# Substitutions in a minibinder against ketosteroid isomerase

The target is a ketosteroid isomerase from Alphaproteobacteria.

Target sequence: MTMPKIVASYFEADHRNDADALMDTFTTDAVVDDERSLHQGQEAIRTWWTAAKQASQFVLRPLDVKTDGNVSHVRASVSGAFAGSPITLTHTFTITDEKITKLEIN

Starting binder sequence: SASRAVFNRYLEERLANLRAQGLSDEEVEQFKQRNLMKFDAIQRLHPEDEALAIVEAMYERWLAQQQ

Predicted structure:
């Protein structure tokens, strides 16, 4: 599976539960759109990710990637303590200057 | 349980808001199902008092984003 380096860093940081490494993958003014909930800026994104890990202890496993210019679409298996686990959610990364400026999850 | 009651109120308000924004019935149902899965995880991983705190924080964060 071939994906941009910064996207691989995001999934590696997530897998290690390394919040500092995860936040290093985002630009200063990045936006996360997690199922129609917006989180803008470093502080809001850190809070979102930390709260989500606390709530569900989800585990991400990338399944495939499709890259179109500076946008990468990664289908990832999301496993957790919920019924019907795992589910597949598409993570759409918009990359500027080798950093993530937007992440959409749906 | 208290966490379920708070979560149900949160979800009901989120669904009404999405309908008011013009989302289709299918889109609203998908959002509902994914959030029910999220609550299921919260209940399975946490004792009731922690689950309640998590859901209350979710609700408060969403309310803060409303104008």
């Amino acid at each position: 599976m071939t994906m941009p380096k910064i996207v691989a860093s995001y999934f590696e940081a997530d897998h290690r539960n390394d919040a500092d490494a995860l936040m290093d993958t985002f630009t200063t003014d990045a936006v996360v759109d997690d199922e129609r909930s917006l989180h803008q800026g470093q502080e809001a994104i850190r809070t979102w990710w930390t709260a989500a890990k606390q709530a569900s202890q989800f585990v991400l496993r990338p399944l495939d990637v499709k890259t179109d210019g500076n946008v990468s679409h990664v289908r990832a298996s999301v496993s957790g303590a919920f019924a019907g686990s795992p589910i597949t959610l598409t993570h759409t990364f918009t990359i500027t200057d080798e950093k993530i400026t937007k992440l959409e999850i749906n | 349980s208290a966490s379920r009651a708070v979560f149900n109120r949160y979800l009901e308000e989120r669904l009404a808001n999405l309908r008011a924004q013009g989302l289709s019935d299918e889109e609203v149902e998908q959002f509902k199902q994914r959030n029910l899965m999220k609550f299921d995880a919260i209940q399975r991983l946490h004792p009731e008092d922690e689950a309640l705190a998590i859901v209350e924080a979710m609700y408060e964060r969403w309310l803060a984003q409303q104008q």

All structures and outcomes here are computed predictions, not measurements.

## Helix 2 and the target loop around A81

After D to I at position 40, how well does the binder bind? Probably less well than the starting design, which serves as the first baseline. The binder's D40 hydrogen-bonds to the backbone of target A83. Isoleucine's side chain cannot make that bond, which may explain why the mutant has no reliable modelled position on the target.

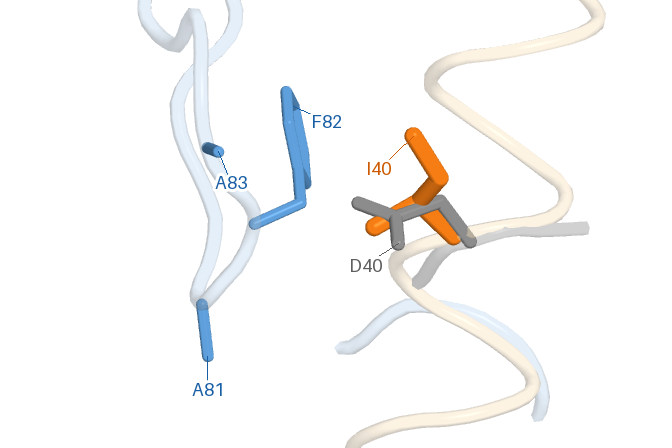
D to I at position 40 near target A81, F82 and A83, with the old side chain gray, the new one orange and target residues blue. Dashes in these pictures mark polar contacts in a single prediction; the text counts only contacts that most of the models share.

Does binding go up, go down or stay flat after L to N at position 45? Down, by prediction. The binder's L45 rests against target S56, Q57 and A81, whereas the mutant's placement is uncertain. Polar asparagine is probably a poor replacement for leucine's nonpolar surface.

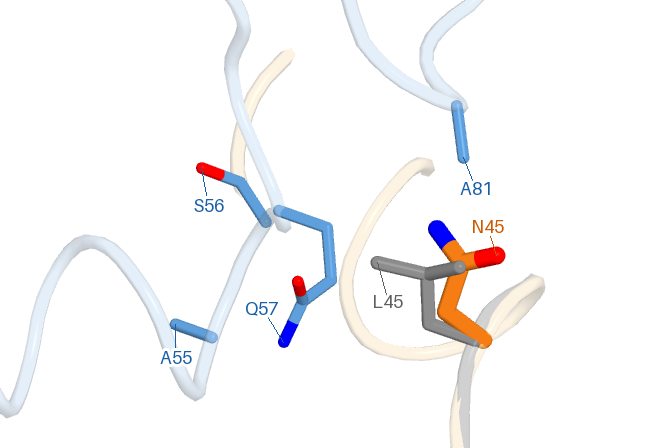
L to N at position 45, overlaid on the baseline pose, with target A55, S56, Q57 and A81.

How is binding affected by R to M at position 44? Negatively, in the prediction. The binder's R44 lies against target A81, and with methionine no clear binding arrangement emerges. Methionine keeps a long, flexible chain but lacks a polar tip, so nonpolar contact alone seems insufficient here.

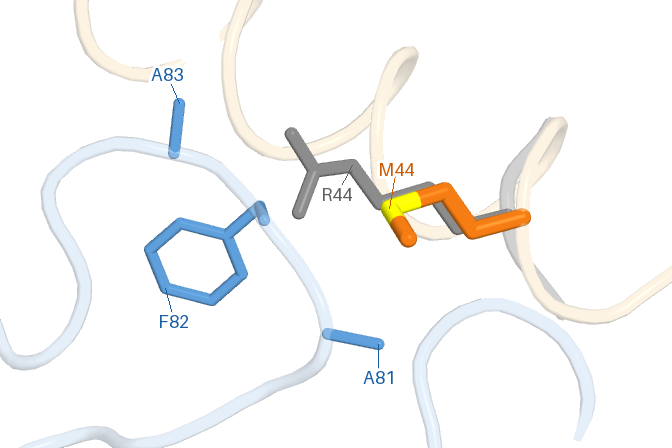
R to M at position 44, with target A81, F82 and A83.

How well does the binder bind after R to N at position 44? Probably far better than before, and this mutant becomes the baseline. Where arginine leans on target A81, asparagine hydrogen-bonds to that residue's backbone. Its short amide probably reaches the loop with little flexibility to lose, and supplies a bond that methionine cannot.

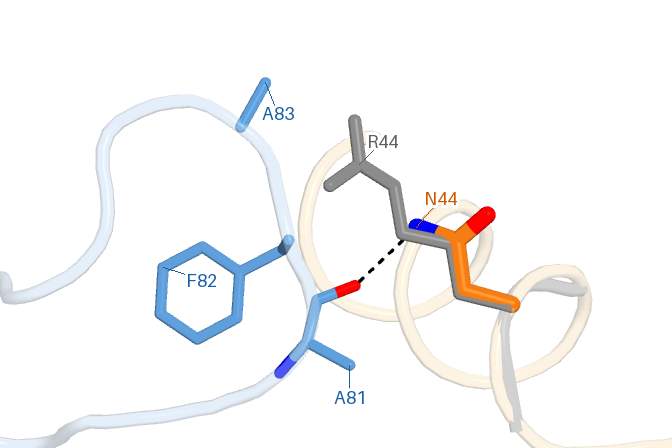
R to N at position 44, with target A81, F82 and A83.

Which way does binding move after L to E at position 45? Far down, the prediction says. Leucine's fit against target S56, Q57 and A81 gives way to an ill-defined complex. Covering glutamate's charge at this spot would likely cost favorable contact with water, with no positive partner to compensate.

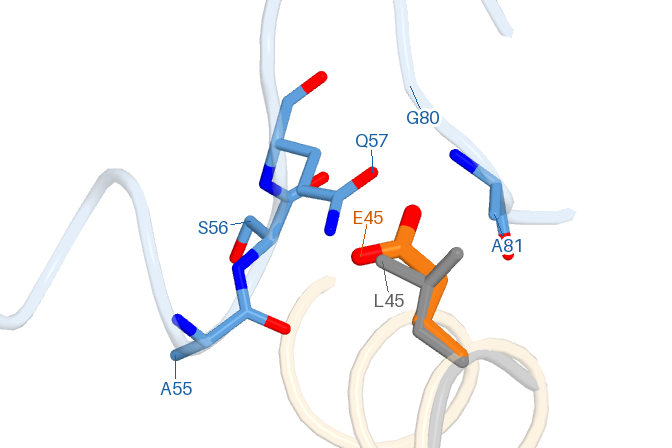
L to E at position 45, overlaid on the baseline pose, with target A55, S56, Q57, G80 and A81.

## Around target E35, R36 and S37

What does F to E at position 31 do to binding? It is predicted to weaken it greatly. F31, in binder helix 2, lies against target E35 and R36, and the mutant cannot be placed reliably. Although glutamate could in principle pair with R36, losing the ring and bringing a negative charge near E35 probably matter more.

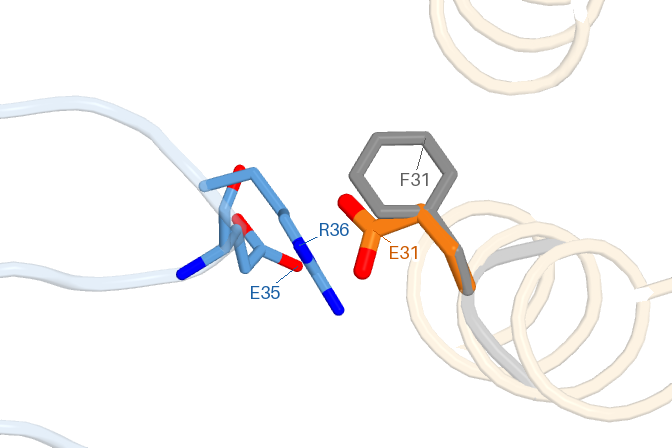
F to E at position 31, overlaid on the baseline pose, with target E35 and R36.

After Q to E at position 21, how well does the binder hold on? Probably less well than the baseline. Q21, in binder helix 1, has no consistent target contact, and glutamate only grazes target R36. Meanwhile R36 loses its packing with binder L18 and its salt bridge with binder E27, suggesting that the new charge disturbs a better arrangement.

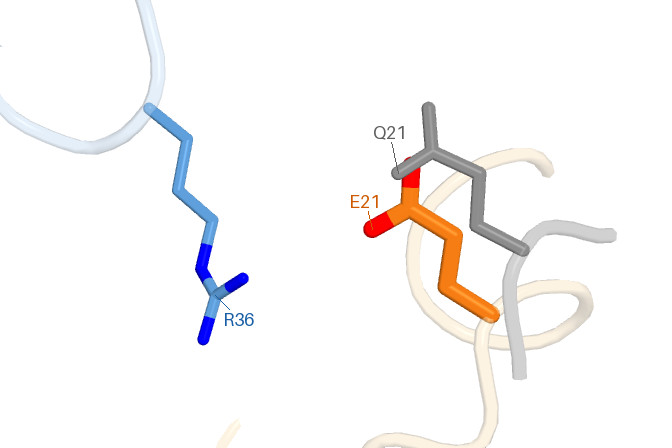
Q to E at position 21, with target R36.

Is binding up, down or flat after R to I at position 34? It is predicted to go down. In the baseline, this helix 2 arginine lies against target L89 and N106. Isoleucine keeps L89 but trades N106 for target E35. A long, positive side chain probably suits the acidic neighborhood better than a branched hydrocarbon.

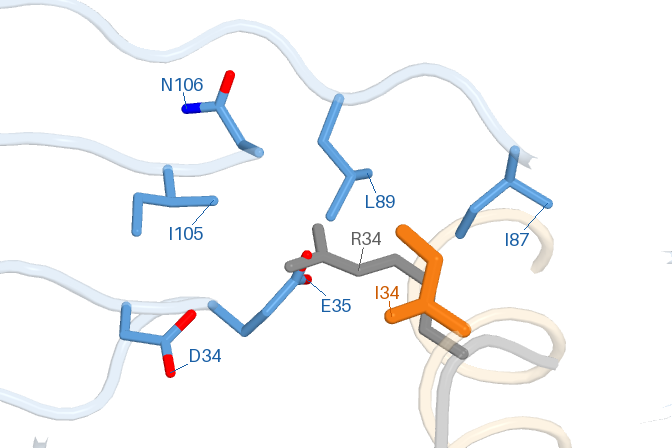
R to I at position 34, with target D34, E35, I87, L89, I105 and N106.

How does N to L at position 35 affect binding? Positively, by prediction, so L35 joins N44 in the baseline. Both side chains at this helix 2 position only brush target E35, so direct contact does not explain the gain. Elsewhere, binder K38 now packs against target E35, while binder E27 loses its salt bridge to target R36. The benefit may be indirect, perhaps through leucine's greater preference for helices.

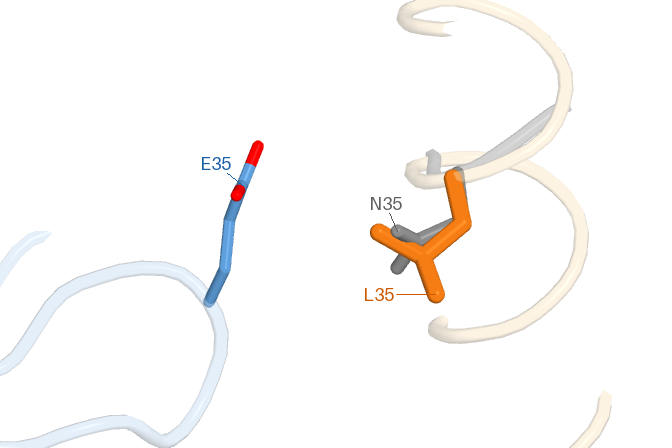
N to L at position 35, with target E35.

With W to Y at position 62, how well does the binder bind? Probably about as well as before, and the baseline keeps tryptophan. W62, in binder helix 3, makes only glancing contact with target S37, and tyrosine makes no lasting contact. There seems to be little to lose here.

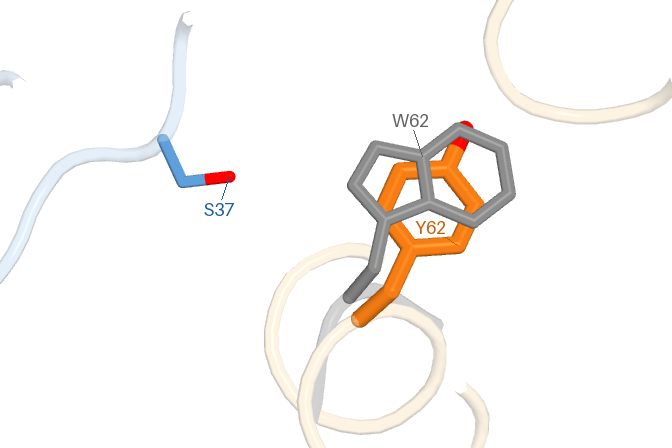
W to Y at position 62, with target S37.

## The patch around target S56

Where does binding go after L to F at position 45? Sharply down, in the prediction. Leucine nestles against target S56, Q57 and A81, but phenylalanine keeps no regular contact with the target. Being hydrophobic is apparently not enough, and the rigid ring may be too large or the wrong shape.

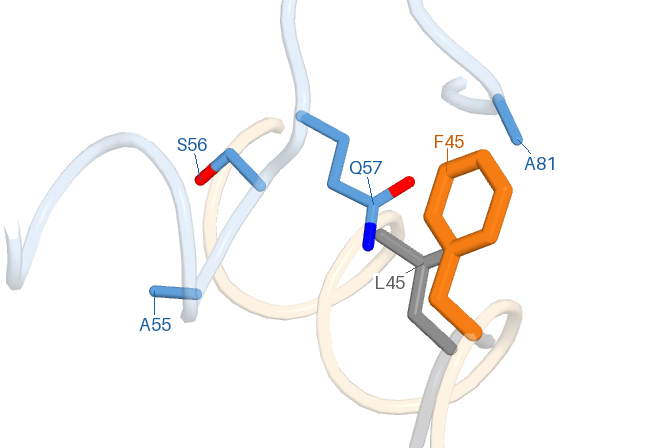
L to F at position 45, with target A55, S56, Q57 and A81.

How is binding affected by A to V at position 41? Very negatively, as modelled. A41, in binder helix 2, sits against target S56, A81 and F82. Valine keeps S56 and F82 but exchanges A81 for target F58.

Farther away, binder R14 moves its hydrogen bond from the backbone of target E35 to target S37, binder L18 leaves target R36, and binder F31 leaves target E35. The added bulk seems to shift the binder across the interface.

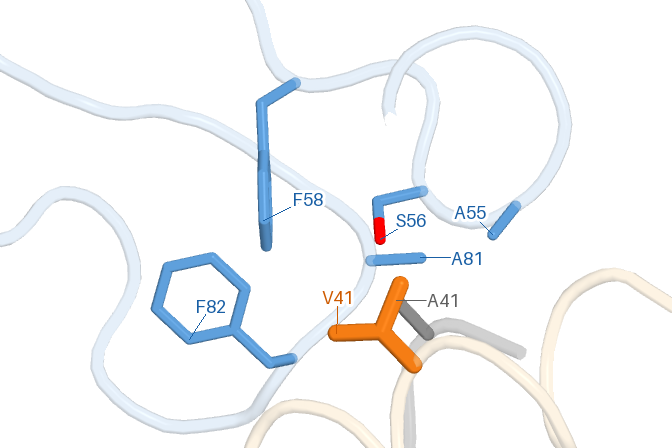
A to V at position 41, with target A55, S56, F58, A81 and F82.

After A to S at position 41, how well does the binder bind? Probably far less well than the baseline. Alanine's contacts with target S56, A81 and F82 disappear, and serine finds no stable replacement. Since serine is only a little larger, the likely problem is its hydroxyl, which is costly to bury without a partner.

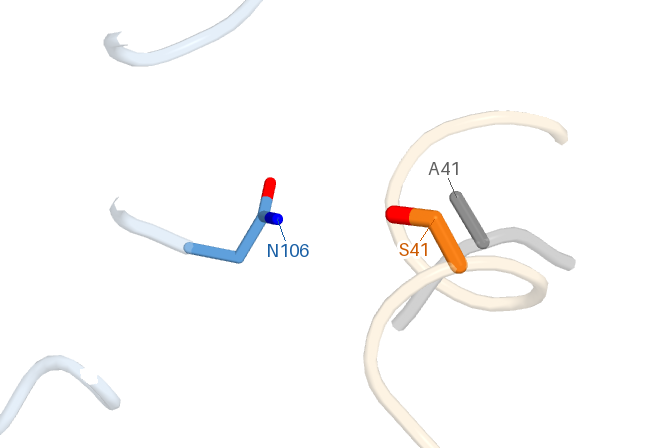
A to S at position 41, with the baseline binder overlaid on the mutant's pose and target N106 drawn.

## The binder's loops and helix 1

Does binding rise, fall or stay flat after L to A at position 23? It is expected to stay about flat, and the baseline is unchanged. The binder's loop residue L23 touches target R36, while alanine has no persistent contact. That touch appears dispensable, perhaps because binder L18 and F31 also lie against R36.

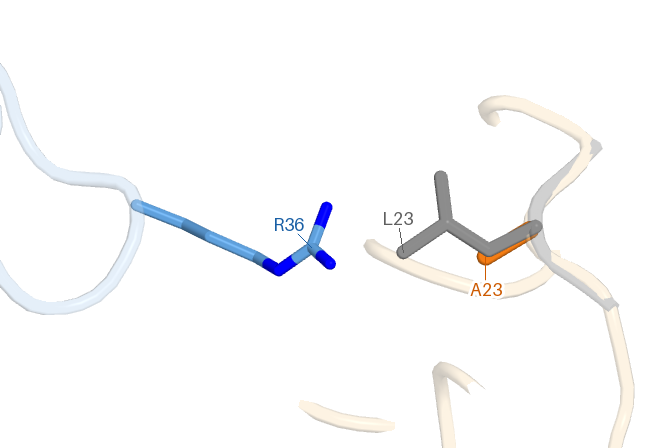
L to A at position 23, with target R36.

How does binding respond to L to G at position 45, back in helix 2? It is predicted to suffer badly. Glycine removes the side chain that meets target S56, Q57 and A81, and the mutant finds no convincing position. Lost packing is a likely cause, and glycine may also loosen the helix.

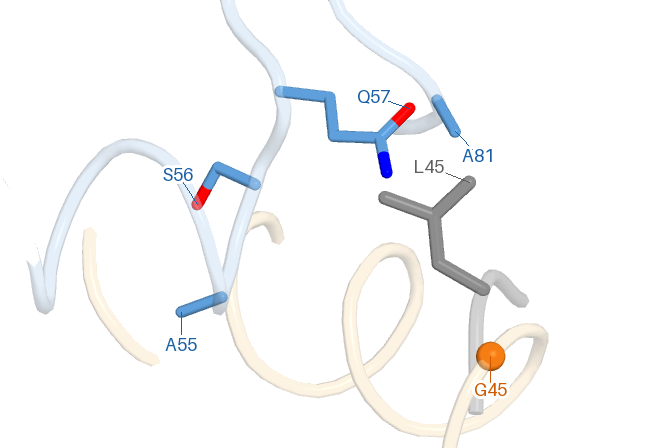
L to G at position 45, overlaid on the baseline pose, with target A55, S56, Q57 and A81.

How well does the binder bind after R to E at position 14? Probably much less well than before. R14, in binder helix 1, hydrogen-bonds to the backbone of target E35 and R36, while the mutant's docking is unresolved. Glutamate cannot donate such bonds, and target E35 may repel it.

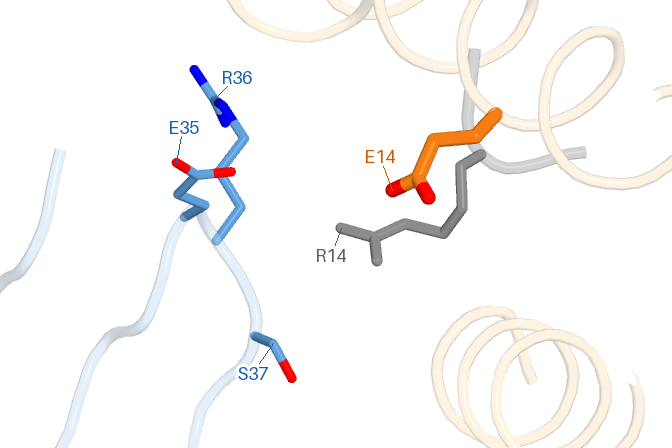
R to E at position 14, with target E35, R36 and S37.

Is binding up, down or flat after H to Y at position 46? Far down, by prediction. The binder's loop residue H46 rests on target Q54 and hydrogen-bonds to the backbone of both Q54 and A55. With tyrosine, no dependable complex is modelled. Its longer side chain probably cannot place a polar group where histidine's ring nitrogens sit.

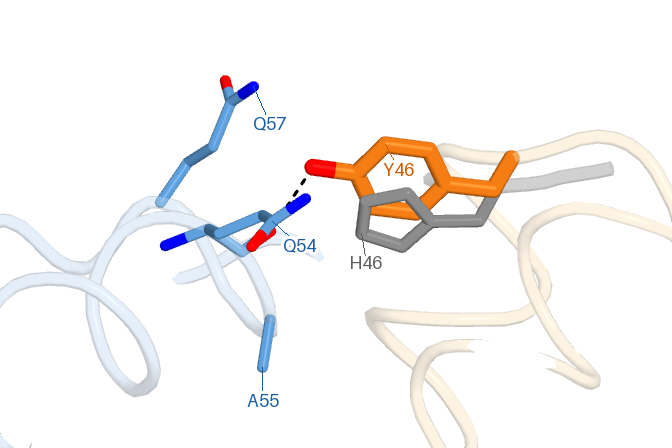
H to Y at position 46, with target Q54, A55 and Q57.

## The whole interface

Which design ranks best overall? It is the baseline carrying R to N at position 44 and N to L at position 35, predicted to bind far better than the starting design, with a confidently modelled interface.

Its sequence: SASRAVFNRYLEERLANLRAQGLSDEEVEQFKQRLLMKFDAIQNLHPEDEALAIVEAMYERWLAQQQ

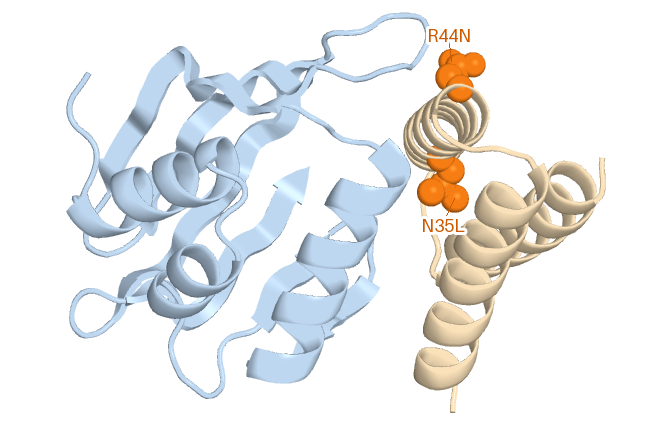
The final complex, with the target pale blue, the binder pale orange and the side chains that differ from the start as orange spheres.

What does this target want from a binder? The predictions favor a closely fitted helix against target S56, Q57, A81 and F82, with small, nonpolar alanine at binder position 41 and leucine at 45. Around these, they favor polar side chains that bond to the target's backbone: binder D40 to A83, N44 to A81, and H46 to Q54 and A55. Binder M37, I42 and I54 add nonpolar contacts, though no mutant tests them.

Near target D34, E35 and R36, the predictions favor arginine at binder positions 14 and 34, phenylalanine at 31 and leucine at 35. In the best design, binder R34 forms a salt bridge with target D34, and binder K38 forms one with target E35. Binder positions 23 and 62 tolerate the substitutions tried.

In the binder, the predictions argue against glutamate at 14, 21 or 31, nonpolar replacements at 34, 40 or 44, extra bulk or polarity at 41, tyrosine at 46, and trading leucine at 45 for a polar, acidic, aromatic or tiny residue.